The target is a response regulator receiver protein from Methanomicrobiaceae.

Target sequence: MSGDVERSADDPVKILIVEDDAIIAMDMEQVLNGKGYKVVGRVDRGEKALDAVEEKKPDIVLMDINIKGSLNGIDVAKMLLNDIHIKVIYVTAYSDVNMKEKAFETEPVGYLIKPVRETELIDMIRQATGGDS

The site centres on the target helix carrying Ala22, Ile23, Ile24, Met26 and Asp27. Beside it lie loops bearing Asp20 and Asp21, Asn66, Ala93, and Lys114 through Arg117. The binder is a three-helix miniprotein of 69 residues.

Starting sequence: MDERFERNFQYYLQRALEDPGFIYRMLRFVLRQFEEAYLRGDYELLEEYFRKYSREFVEFFEELRRRLQ

Backbone model:
Amino acid sequence: MSGDVERSADDPVKILIVEDDAIIAMDMEQVLNGKGYKVVGRVDRGEKALDAVEEKKPDIVLMDINIKGSLNGIDVAKMLLNDIHIKVIYVTAYSDVNMKEKAFETEPVGYLIKPVRETELIDMIRQATGGDS
Amino acid sequence: MDERFERNFQYYLQRALEDPGFIYRMLRFVLRQFEEAYLRGDYELLEEYFRKYSREFVEFFEELRRRLQ
């Protein structure tokens, strides 16, 4: 049964996907909805990510670093730091140490390197929501 | 031309192996791009899309078949 999500269906974890590859974003949404999460939006650029966070109030932002617009994913995450209820998980192709160090200055709860297995994504989200207690 | 398809080829292969429904979602996205080019009357772009995606799809499905065997 659905042991993958520890909250009820009437209060699912809300997830915003920030990803400029429409195929990847649609696939992530399908996976997450199938596991009992609620994808509240998909955006492909930093400015729209900020708008969506304000409008949709997600619990988790799945954040690619290389996105369209003037703000990359790390820039967006820096602007979200003052909202202690929003958790950022990076999902990105960047694996080099310098980029990871810059990303970790934004205190993300996870950093996943593409390609990401479905189980890795779900496990990271479970860790981020800390569903014990 | 959407360079992110070429960049994400290995991601697409991994997802297709994990969930065959991913193949449908990928094809649907590409077909929408063809439709949009056709509706705009951009027939040169439509022809370019056919050439590029045909080659990429042959490669993709050959690699997918090889990994499923």
């Amino acid at each position: 049964m659905s042991g993958d999500v520890e909250r009820s269906a009437d209060d699912p974890v809300k997830i915003l996907i920030v990803e400029d590859d429409a195929i990847i974003a649609m696939d992530m949404e399908q996976v997450l909805n199938g596991k009992g999460y609620k994808v509240v939006g998909r955006v492909d650029r930093g400015e729209k990510a900020l708008d969506a966070v304000e409008e949709k109030k997600p619990d988790i932002v799945l954040m690619d670093i290389n996105i369209k617009g003037s703000l990359n994913g790390i820039d967006v995450a820096k602007m979200l730091l003052n909202d202690i209820h929003i958790k950022v998980i990076y999902v990105t192709a960047y694996s080099d140490v310098n980029m990871k160090e810059k990303a970790f200055e934004t205190e993300p709860v996870g950093y996943l390197i593409k390609p990401v297995r479905e189980t890795e994504l779900i496990d990271m989200i479970r860790q981020a929501t800390g569903g014990d207690s | 031309m959407d360079e992110r398809f070429e960049r994400n080829f290995q991601y697409y292969l991994q997802r297709a192996l994990e969930d065959p429904g991913f193949i449908y979602r990928m094809l649907r996205f590409v077909l929408r791009q063809f439709e949009e080019a056709y509706l705009r009357g951009d027939y040169e772009l439509l022809e370019e899309y056919f050439r590029k995606y045909s080659r990429e799809f042959v490669e993709f499905f050959e690699e997918l078949r090889r990994r499923l065997q």

All structures here are models, and computation rather than experiment decides whether a change strengthens, weakens or preserves binding. Each mutant is compared with the parent sequence, meaning the best design so far. Mutations are always in the binder.

Q: What happens on changing glutamine 10 to glutamate and arginine 28 to aspartate?

A: Computed binding goes up, and this mutant becomes the parent sequence. In helix 1, Gln10 only grazed target Pro115, and Glu10 holds no lasting contact. In helix 2, Asp28 brushes target Met26, where Arg28 had no partner. Such faint contacts do not explain the gain.

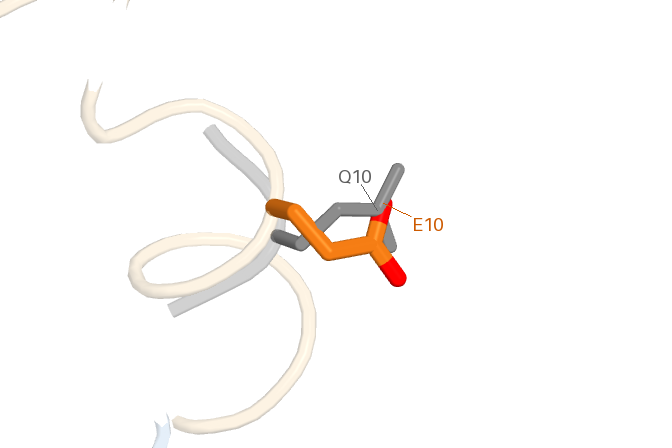
Glutamine 10 to glutamate, with no target residue near enough to draw; close-ups show old side chains in gray, new ones in orange and target residues in blue. Throughout, dashed lines are the polar contacts of just the one model drawn; some don't hold up in repeat predictions, and the text doesn't count them.

Q: What about arginine 4 to lysine, tyrosine 12 to lysine and arginine 25 to alanine?

A: Predicted affinity is higher, and all three are kept. Arg4 hardly reached the target, whereas Lys4 forms a salt bridge with target Asp20, hydrogen bonds to the Asn66 backbone and lies against Ala93. Lys12 replaces tyrosine's hydrogen bond to target Asp21 with a salt bridge, still touching Ile23 and Ile24. Ala25 gives up a salt bridge to target Asp27 but meets its Met26. Binder Arg7 also engages target Ala93 and Lys114. The lysines plausibly suit the acidic loop, though no mutation can be credited alone.

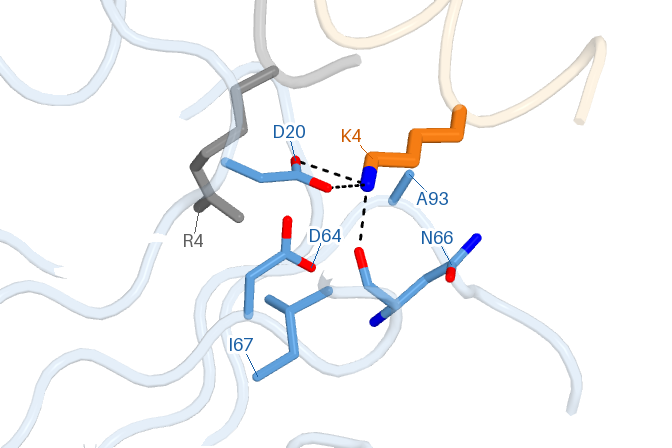
Arginine 4 to lysine near target Asp20, Asn66 and Ala93, with the old binder laid onto the new pose.

Q: How does a mutant with tyrosine 11 to phenylalanine, alanine 25 to serine and phenylalanine 29 to isoleucine fare?

A: Computed binding goes down, so the parent sequence stays. Without the hydroxyl, Phe11 keeps target Ile24, Lys114 and Pro115 but loses Met28 and Val116. Ser25 leaves target Met26, and Ile29 retains only Ile23 of the three target residues the ring covered. Thinner nonpolar contact may be the cost.

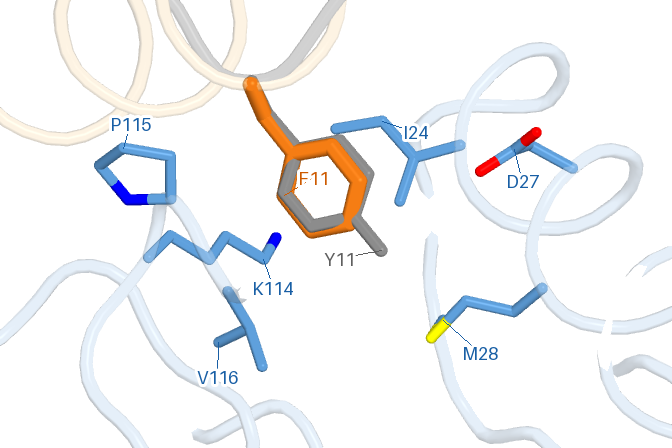
Tyrosine 11 to phenylalanine among target Ile24, Met28, Lys114, Pro115 and Val116.

Q: Suppose we change glutamine 14 to glutamate and phenylalanine 22 to tyrosine?

A: The pair is predicted to be strongly deleterious, with no reliable placement on the target, and is dropped. Gln14 hydrogen bonded to the backbone of target Val116, and glutamate cannot donate such a bond. Phe22 rested on target Ile23 and Asp27, where an added hydroxyl might fit poorly. Either could be responsible.

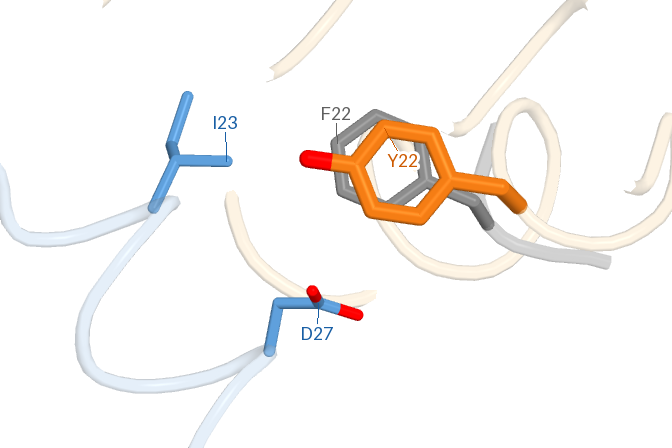
Phenylalanine 22 to tyrosine beside target Ile23 and Asp27.

Q: What follows from glutamate 3 to tyrosine, lysine 4 to glutamine and tyrosine 53 to leucine?

A: Predicted affinity is far lower, the binding mode becomes uncertain, and none is kept. Glu3 hydrogen bonded to target Ser95, and Tyr53 reached from helix 3 to target Ile23. Neutral glutamine cannot reproduce the salt bridge from Lys4 to target Asp20, a likely contributor.

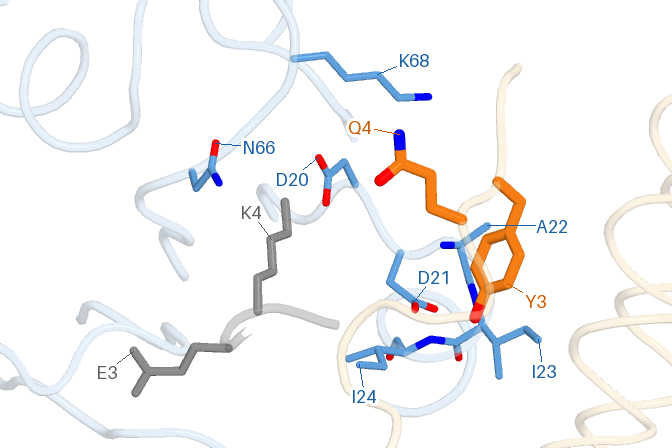
Lysine 4 to glutamine and glutamate 3 to tyrosine, laid onto the earlier pose, with target Asp20, Asp21 and Asn66 among those drawn.

Q: And arginine 7 to histidine with phenylalanine 57 to leucine?

A: Computed binding goes down sharply, leaving the parent sequence in place. Arg7 hydrogen bonded to the backbones of target Ala93 and Lys114 and lay along Ile113. His7 touches only Ala93, probably being too short to span both loops. Leu57 loses just a marginal contact with target Ile23.

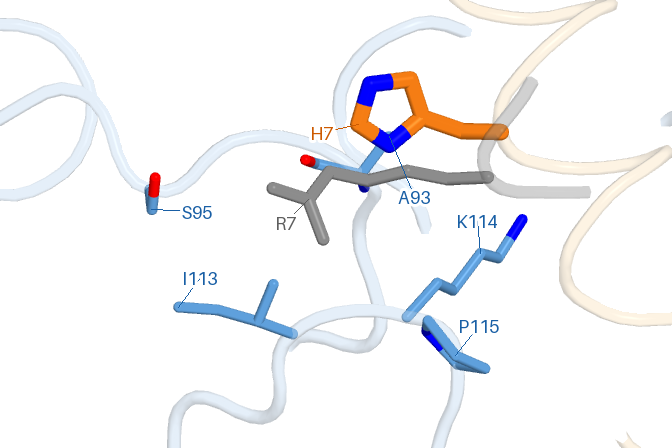
Arginine 7 to histidine near target Ala93, Ile113 and Lys114.

Q: What is the effect of tyrosine 24 to serine and glutamate 47 to alanine?

A: These mutations are predicted to be beneficial and join the parent sequence. Neither position, in helices 2 and 3 respectively, has a stable target contact before or after, so the interface offers no explanation.

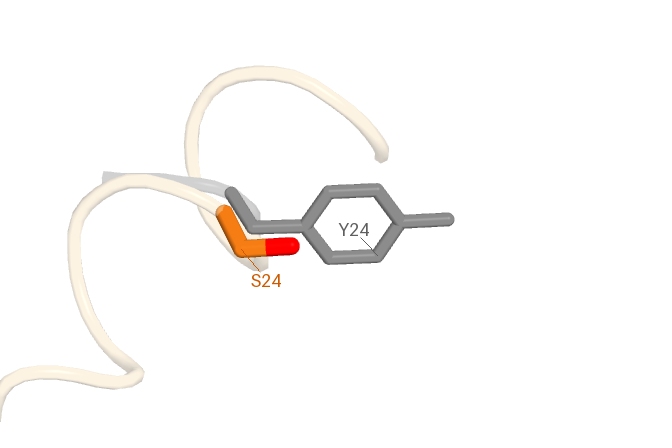
Tyrosine 24 to serine, with no target residue close enough to show.

Q: How about arginine 7 to lysine and glutamate 56 to leucine?

A: Predicted affinity is much lower, and the mutant is set aside. Lys7 preserves the charge but loses both backbone hydrogen bonds, touching target Glu105 instead. Leu56 removes a negative charge near target Asp21, yet any relief is outweighed. Position 7 seems to need arginine's branched tip, which can donate several hydrogen bonds.

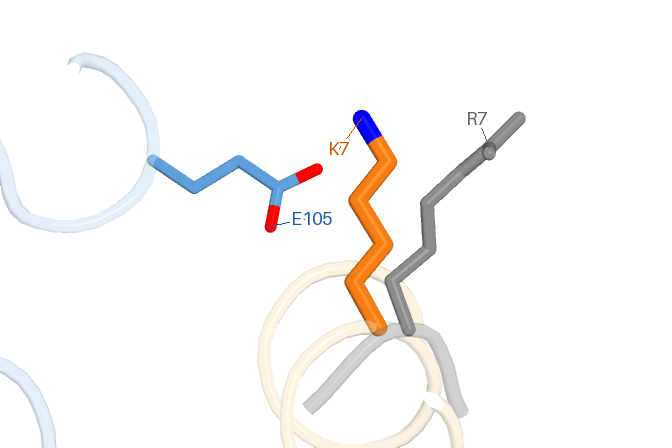
Arginine 7 to lysine with target Glu105, the old binder laid onto the new pose.

Q: What comes of glutamine 33 to isoleucine and glutamate 48 to arginine?

A: Computed binding goes up, and both are carried forward. Old and new residues alike, in helices 2 and 3, make no persistent contact with the target. An effect on the binder's own fold is possible, but the contacts cannot say.

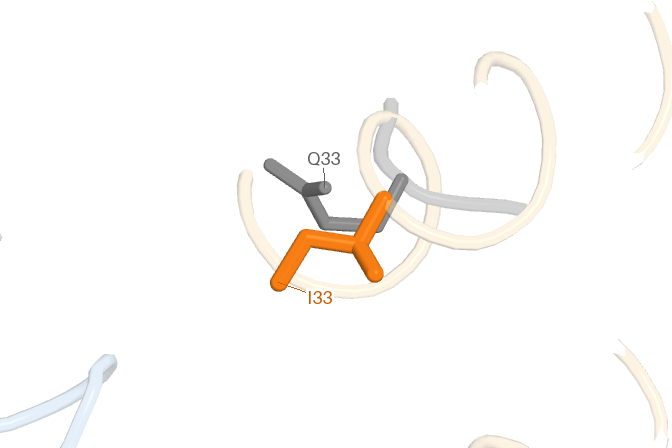
Glutamine 33 to isoleucine, with no target residue within drawing range.

Q: What if we change isoleucine 23 to valine and phenylalanine 29 to valine?

A: This mutant is predicted to be deleterious and is not adopted. Val29 keeps target Ala22 and Met26 but loses Ile23, while binder position 23 stays off the interface. Binder Arg15 also loses a salt bridge to target Glu118. Trimming two side chains together may shift how the helices sit.

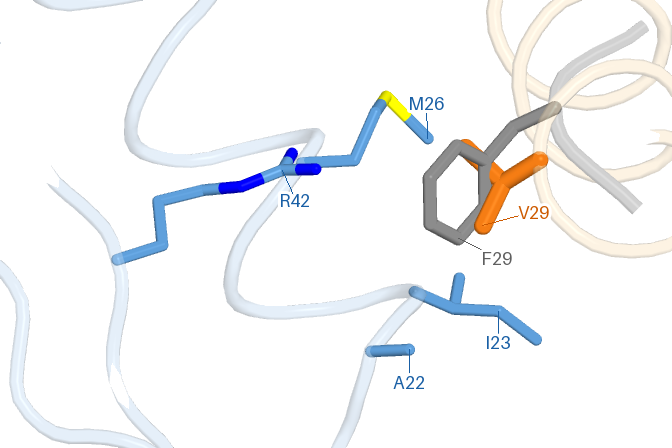
Phenylalanine 29 to valine near target Ala22, Ile23 and Met26.

Q: How does phenylalanine 29 to valine do alongside arginine 51 to lysine?

A: Computed binding goes down steeply, and the parent sequence is unchanged. Here Val29 touches only target Ile23, and binder Ala25 and Tyr53 lose their contacts with target Met26 and Ile23. Position 51 has no steady partner on the target, so any part it plays is presumably indirect.

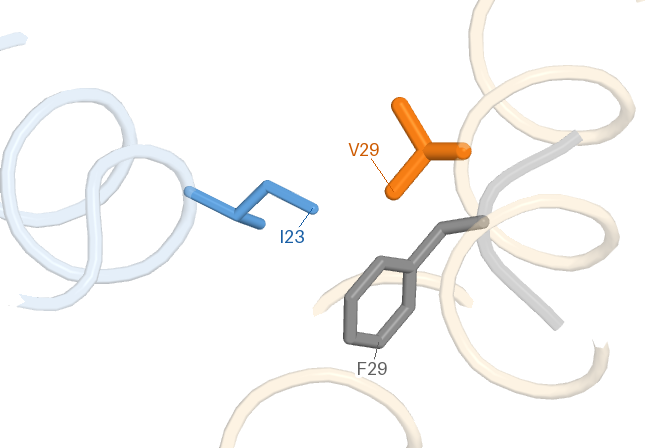
Phenylalanine 29 to valine with target Ile23, the old binder laid onto the new pose.

Q: And phenylalanine 29 to valine with tyrosine 49 to glutamate?

A: The combination is predicted to be neutral, so the parent sequence stands. Val29 now covers target Ala22, Ile23 and Met26, as the ring did, while position 49 remains away from the interface. Binder Tyr11 trades target Met28, Lys114 and Val116 for a hydrogen bond to Asp27. Valine can apparently serve, depending on the accompanying mutations.

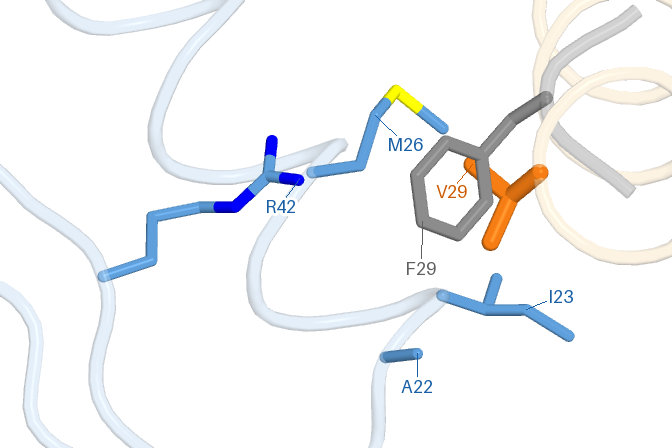
Phenylalanine 29 to valine facing target Ala22, Ile23 and Met26.

Q: What happens with arginine 7 to serine, tyrosine 11 to glutamate and phenylalanine 22 to tryptophan?

A: Predicted affinity is far lower, no convincing complex emerges, and all three are discarded. Serine lacks the reach of Arg7. Glutamate puts a charge where Tyr11 lay among target Ile24, Met28, Pro115 and Val116, and tryptophan adds bulk against target Ile23 and Asp27. Each is a plausible cause.

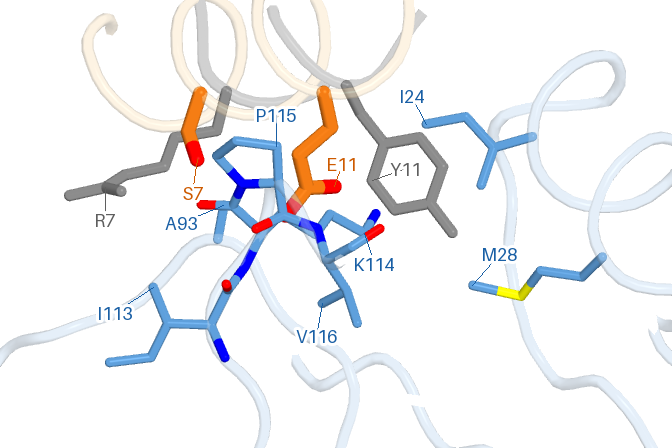
Tyrosine 11 to glutamate and arginine 7 to serine, laid onto the earlier pose near target Ile24, Ala93, Lys114 and Pro115.

Q: What about asparagine 8 to aspartate and phenylalanine 29 to methionine?

A: The mutant is predicted to be strongly deleterious and goes no further. Asn8 touched target Ile24 and hydrogen bonded to Lys114. Asp8 makes that bond a salt bridge, but sits close to target Glu19, Asp20 and Asp21, where repulsion may outweigh it. Met29 also leaves target Ala22 and Ile23, lying against Met26 and Glu29.

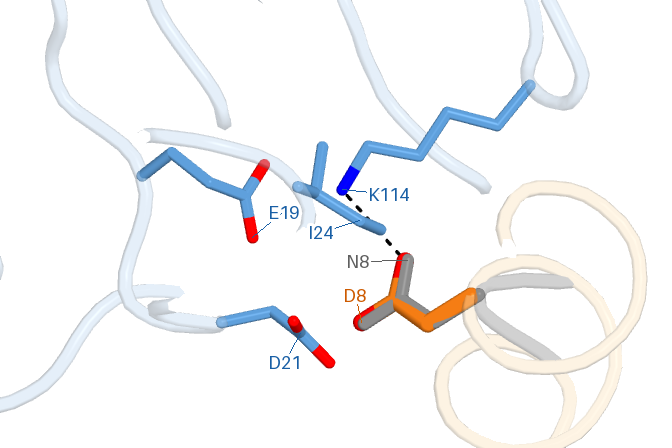
Asparagine 8 to aspartate among target Glu19, Asp21, Ile24 and Lys114.

Q: Suppose the mutations are lysine 12 to glutamate and phenylalanine 29 to leucine?

A: Computed binding goes down markedly, with no dependable docking, and neither is retained. Lys12 paired with target Asp21, so reversing its charge probably turns attraction into repulsion. The effect of Leu29 on the nonpolar patch cannot be separated from this.

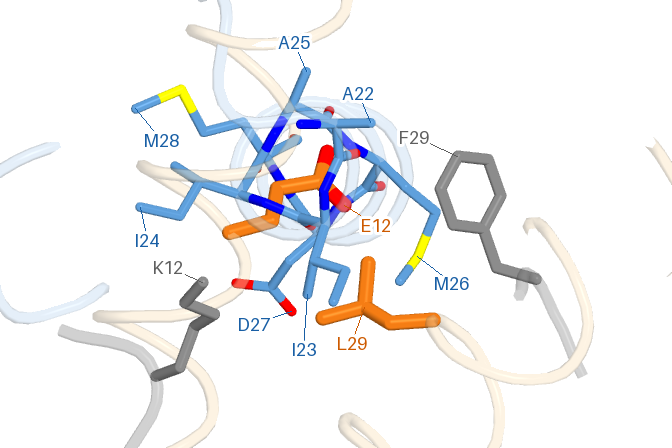
Phenylalanine 29 to leucine and lysine 12 to glutamate, laid onto the earlier pose by target Ala22, Ile23, Ile24 and Met26.

Q: How does the binder respond to phenylalanine 9 to leucine, glutamine 14 to asparagine, phenylalanine 29 to valine and tyrosine 49 to glutamate?

A: Predicted affinity is higher, and all four enter the parent sequence. Val29 again covers target Ala22, Ile23 and Met26, and binder Tyr11 again bonds to target Asp27. Since the last two mutations were neutral together, the gain seems to involve Leu9, Asn14 or both. The contacts do not show why: Leu9 is off the interface, and the shorter Asn14 loses the hydrogen bond to target Val116 and only skims Pro115.

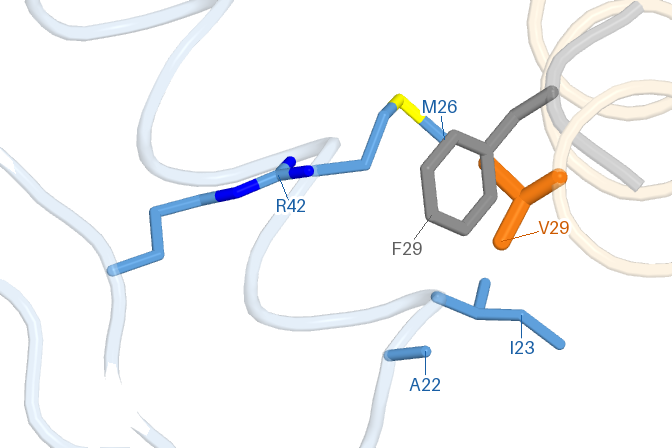
Phenylalanine 29 to valine against target Ala22, Ile23 and Met26.

Q: What is the result of arginine 15 to lysine and methionine 26 to asparagine?

A: Computed binding goes down heavily, the model cannot settle the binder in place, and the pair is dropped. Arg15 formed a salt bridge with target Asp27, which lysine may match less well. Binder Met26 lay on target Ile23, a greasy surface unlikely to suit polar asparagine.

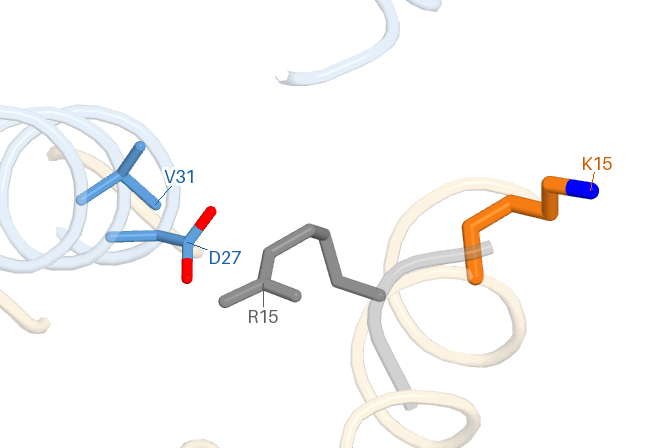
Arginine 15 to lysine, laid onto the earlier pose beside target Asp27 and Val31.

Q: What follows from lysine 4 to glutamate, asparagine 14 to arginine, glutamate 18 to arginine and tyrosine 53 to leucine?

A: The set is predicted to be strongly deleterious, gives no trustworthy arrangement, and is not kept. Two salt bridges have their binder charge reversed: Lys4 with target Asp20, and Glu18 with target Arg117. Position 14, previously a light contact, gains bulk and charge, and the ring against target Ile23 is gone. Charge mismatch is a reasonable suspect.

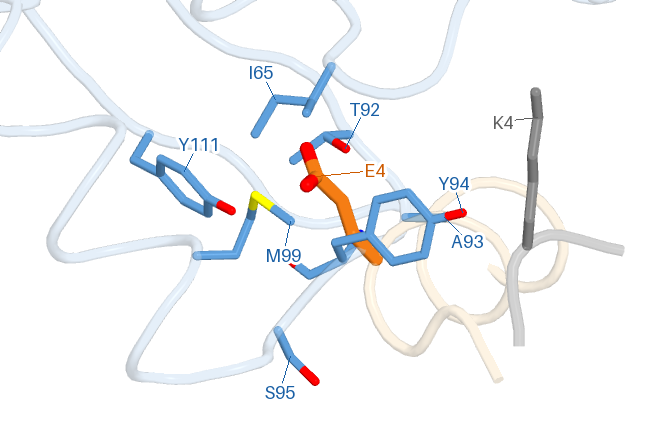
Lysine 4 to glutamate, laid onto the earlier pose near target Ile65, Ala93 and Ser95.

The best design overall is the mutant that introduced Leu9, Asn14, Val29 and Glu49. Its modelled interface is confident, and its predicted affinity is far higher than that of the starting design.

Final sequence: MDEKFERNLEYKLNRALEDPGFISAMLDVVLRIFEEAYLRGDYELLAREFRKYSREFVEFFEELRRRLQ

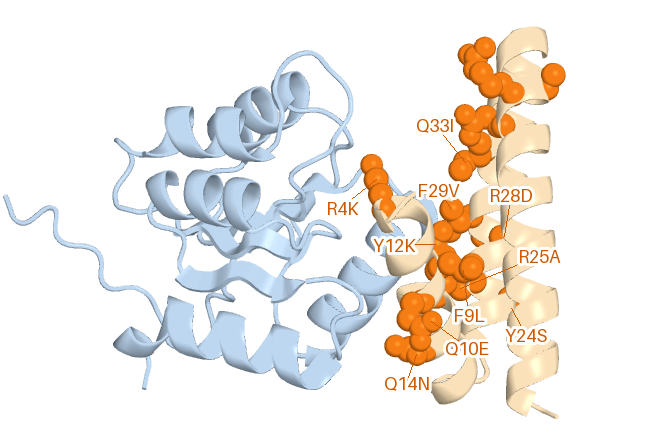
The final complex, with the target pale blue, the binder pale orange and side chains that differ from the start as orange spheres.

The predictions favor a binder whose first helix matches the target's charges: Lys4 for target Asp20, Lys12 for Asp21, Arg15 for Asp27 and Glu18 for Arg117. They also favor binder Arg7 bridging the backbones of target Ala93 and Lys114, a neutral Asn8 beside the acidic loop, and Tyr11 lying between target Ile24 and Pro115 while bonding to Asp27.

The target's Ala22, Ile23 and Met26 call for nonpolar cover, supplied by binder Phe22, Ala25, Met26, Val29, Val30 and Tyr53. At position 29, phenylalanine or valine can span that patch, though valine depends on context.

Most mutations were tested in groups, so individual lessons remain inferences. With that caution, the predictions argue against replacing binder Arg7, even with lysine, against acids at binder positions 4, 8 and 12, and against short polar side chains facing target Ile23.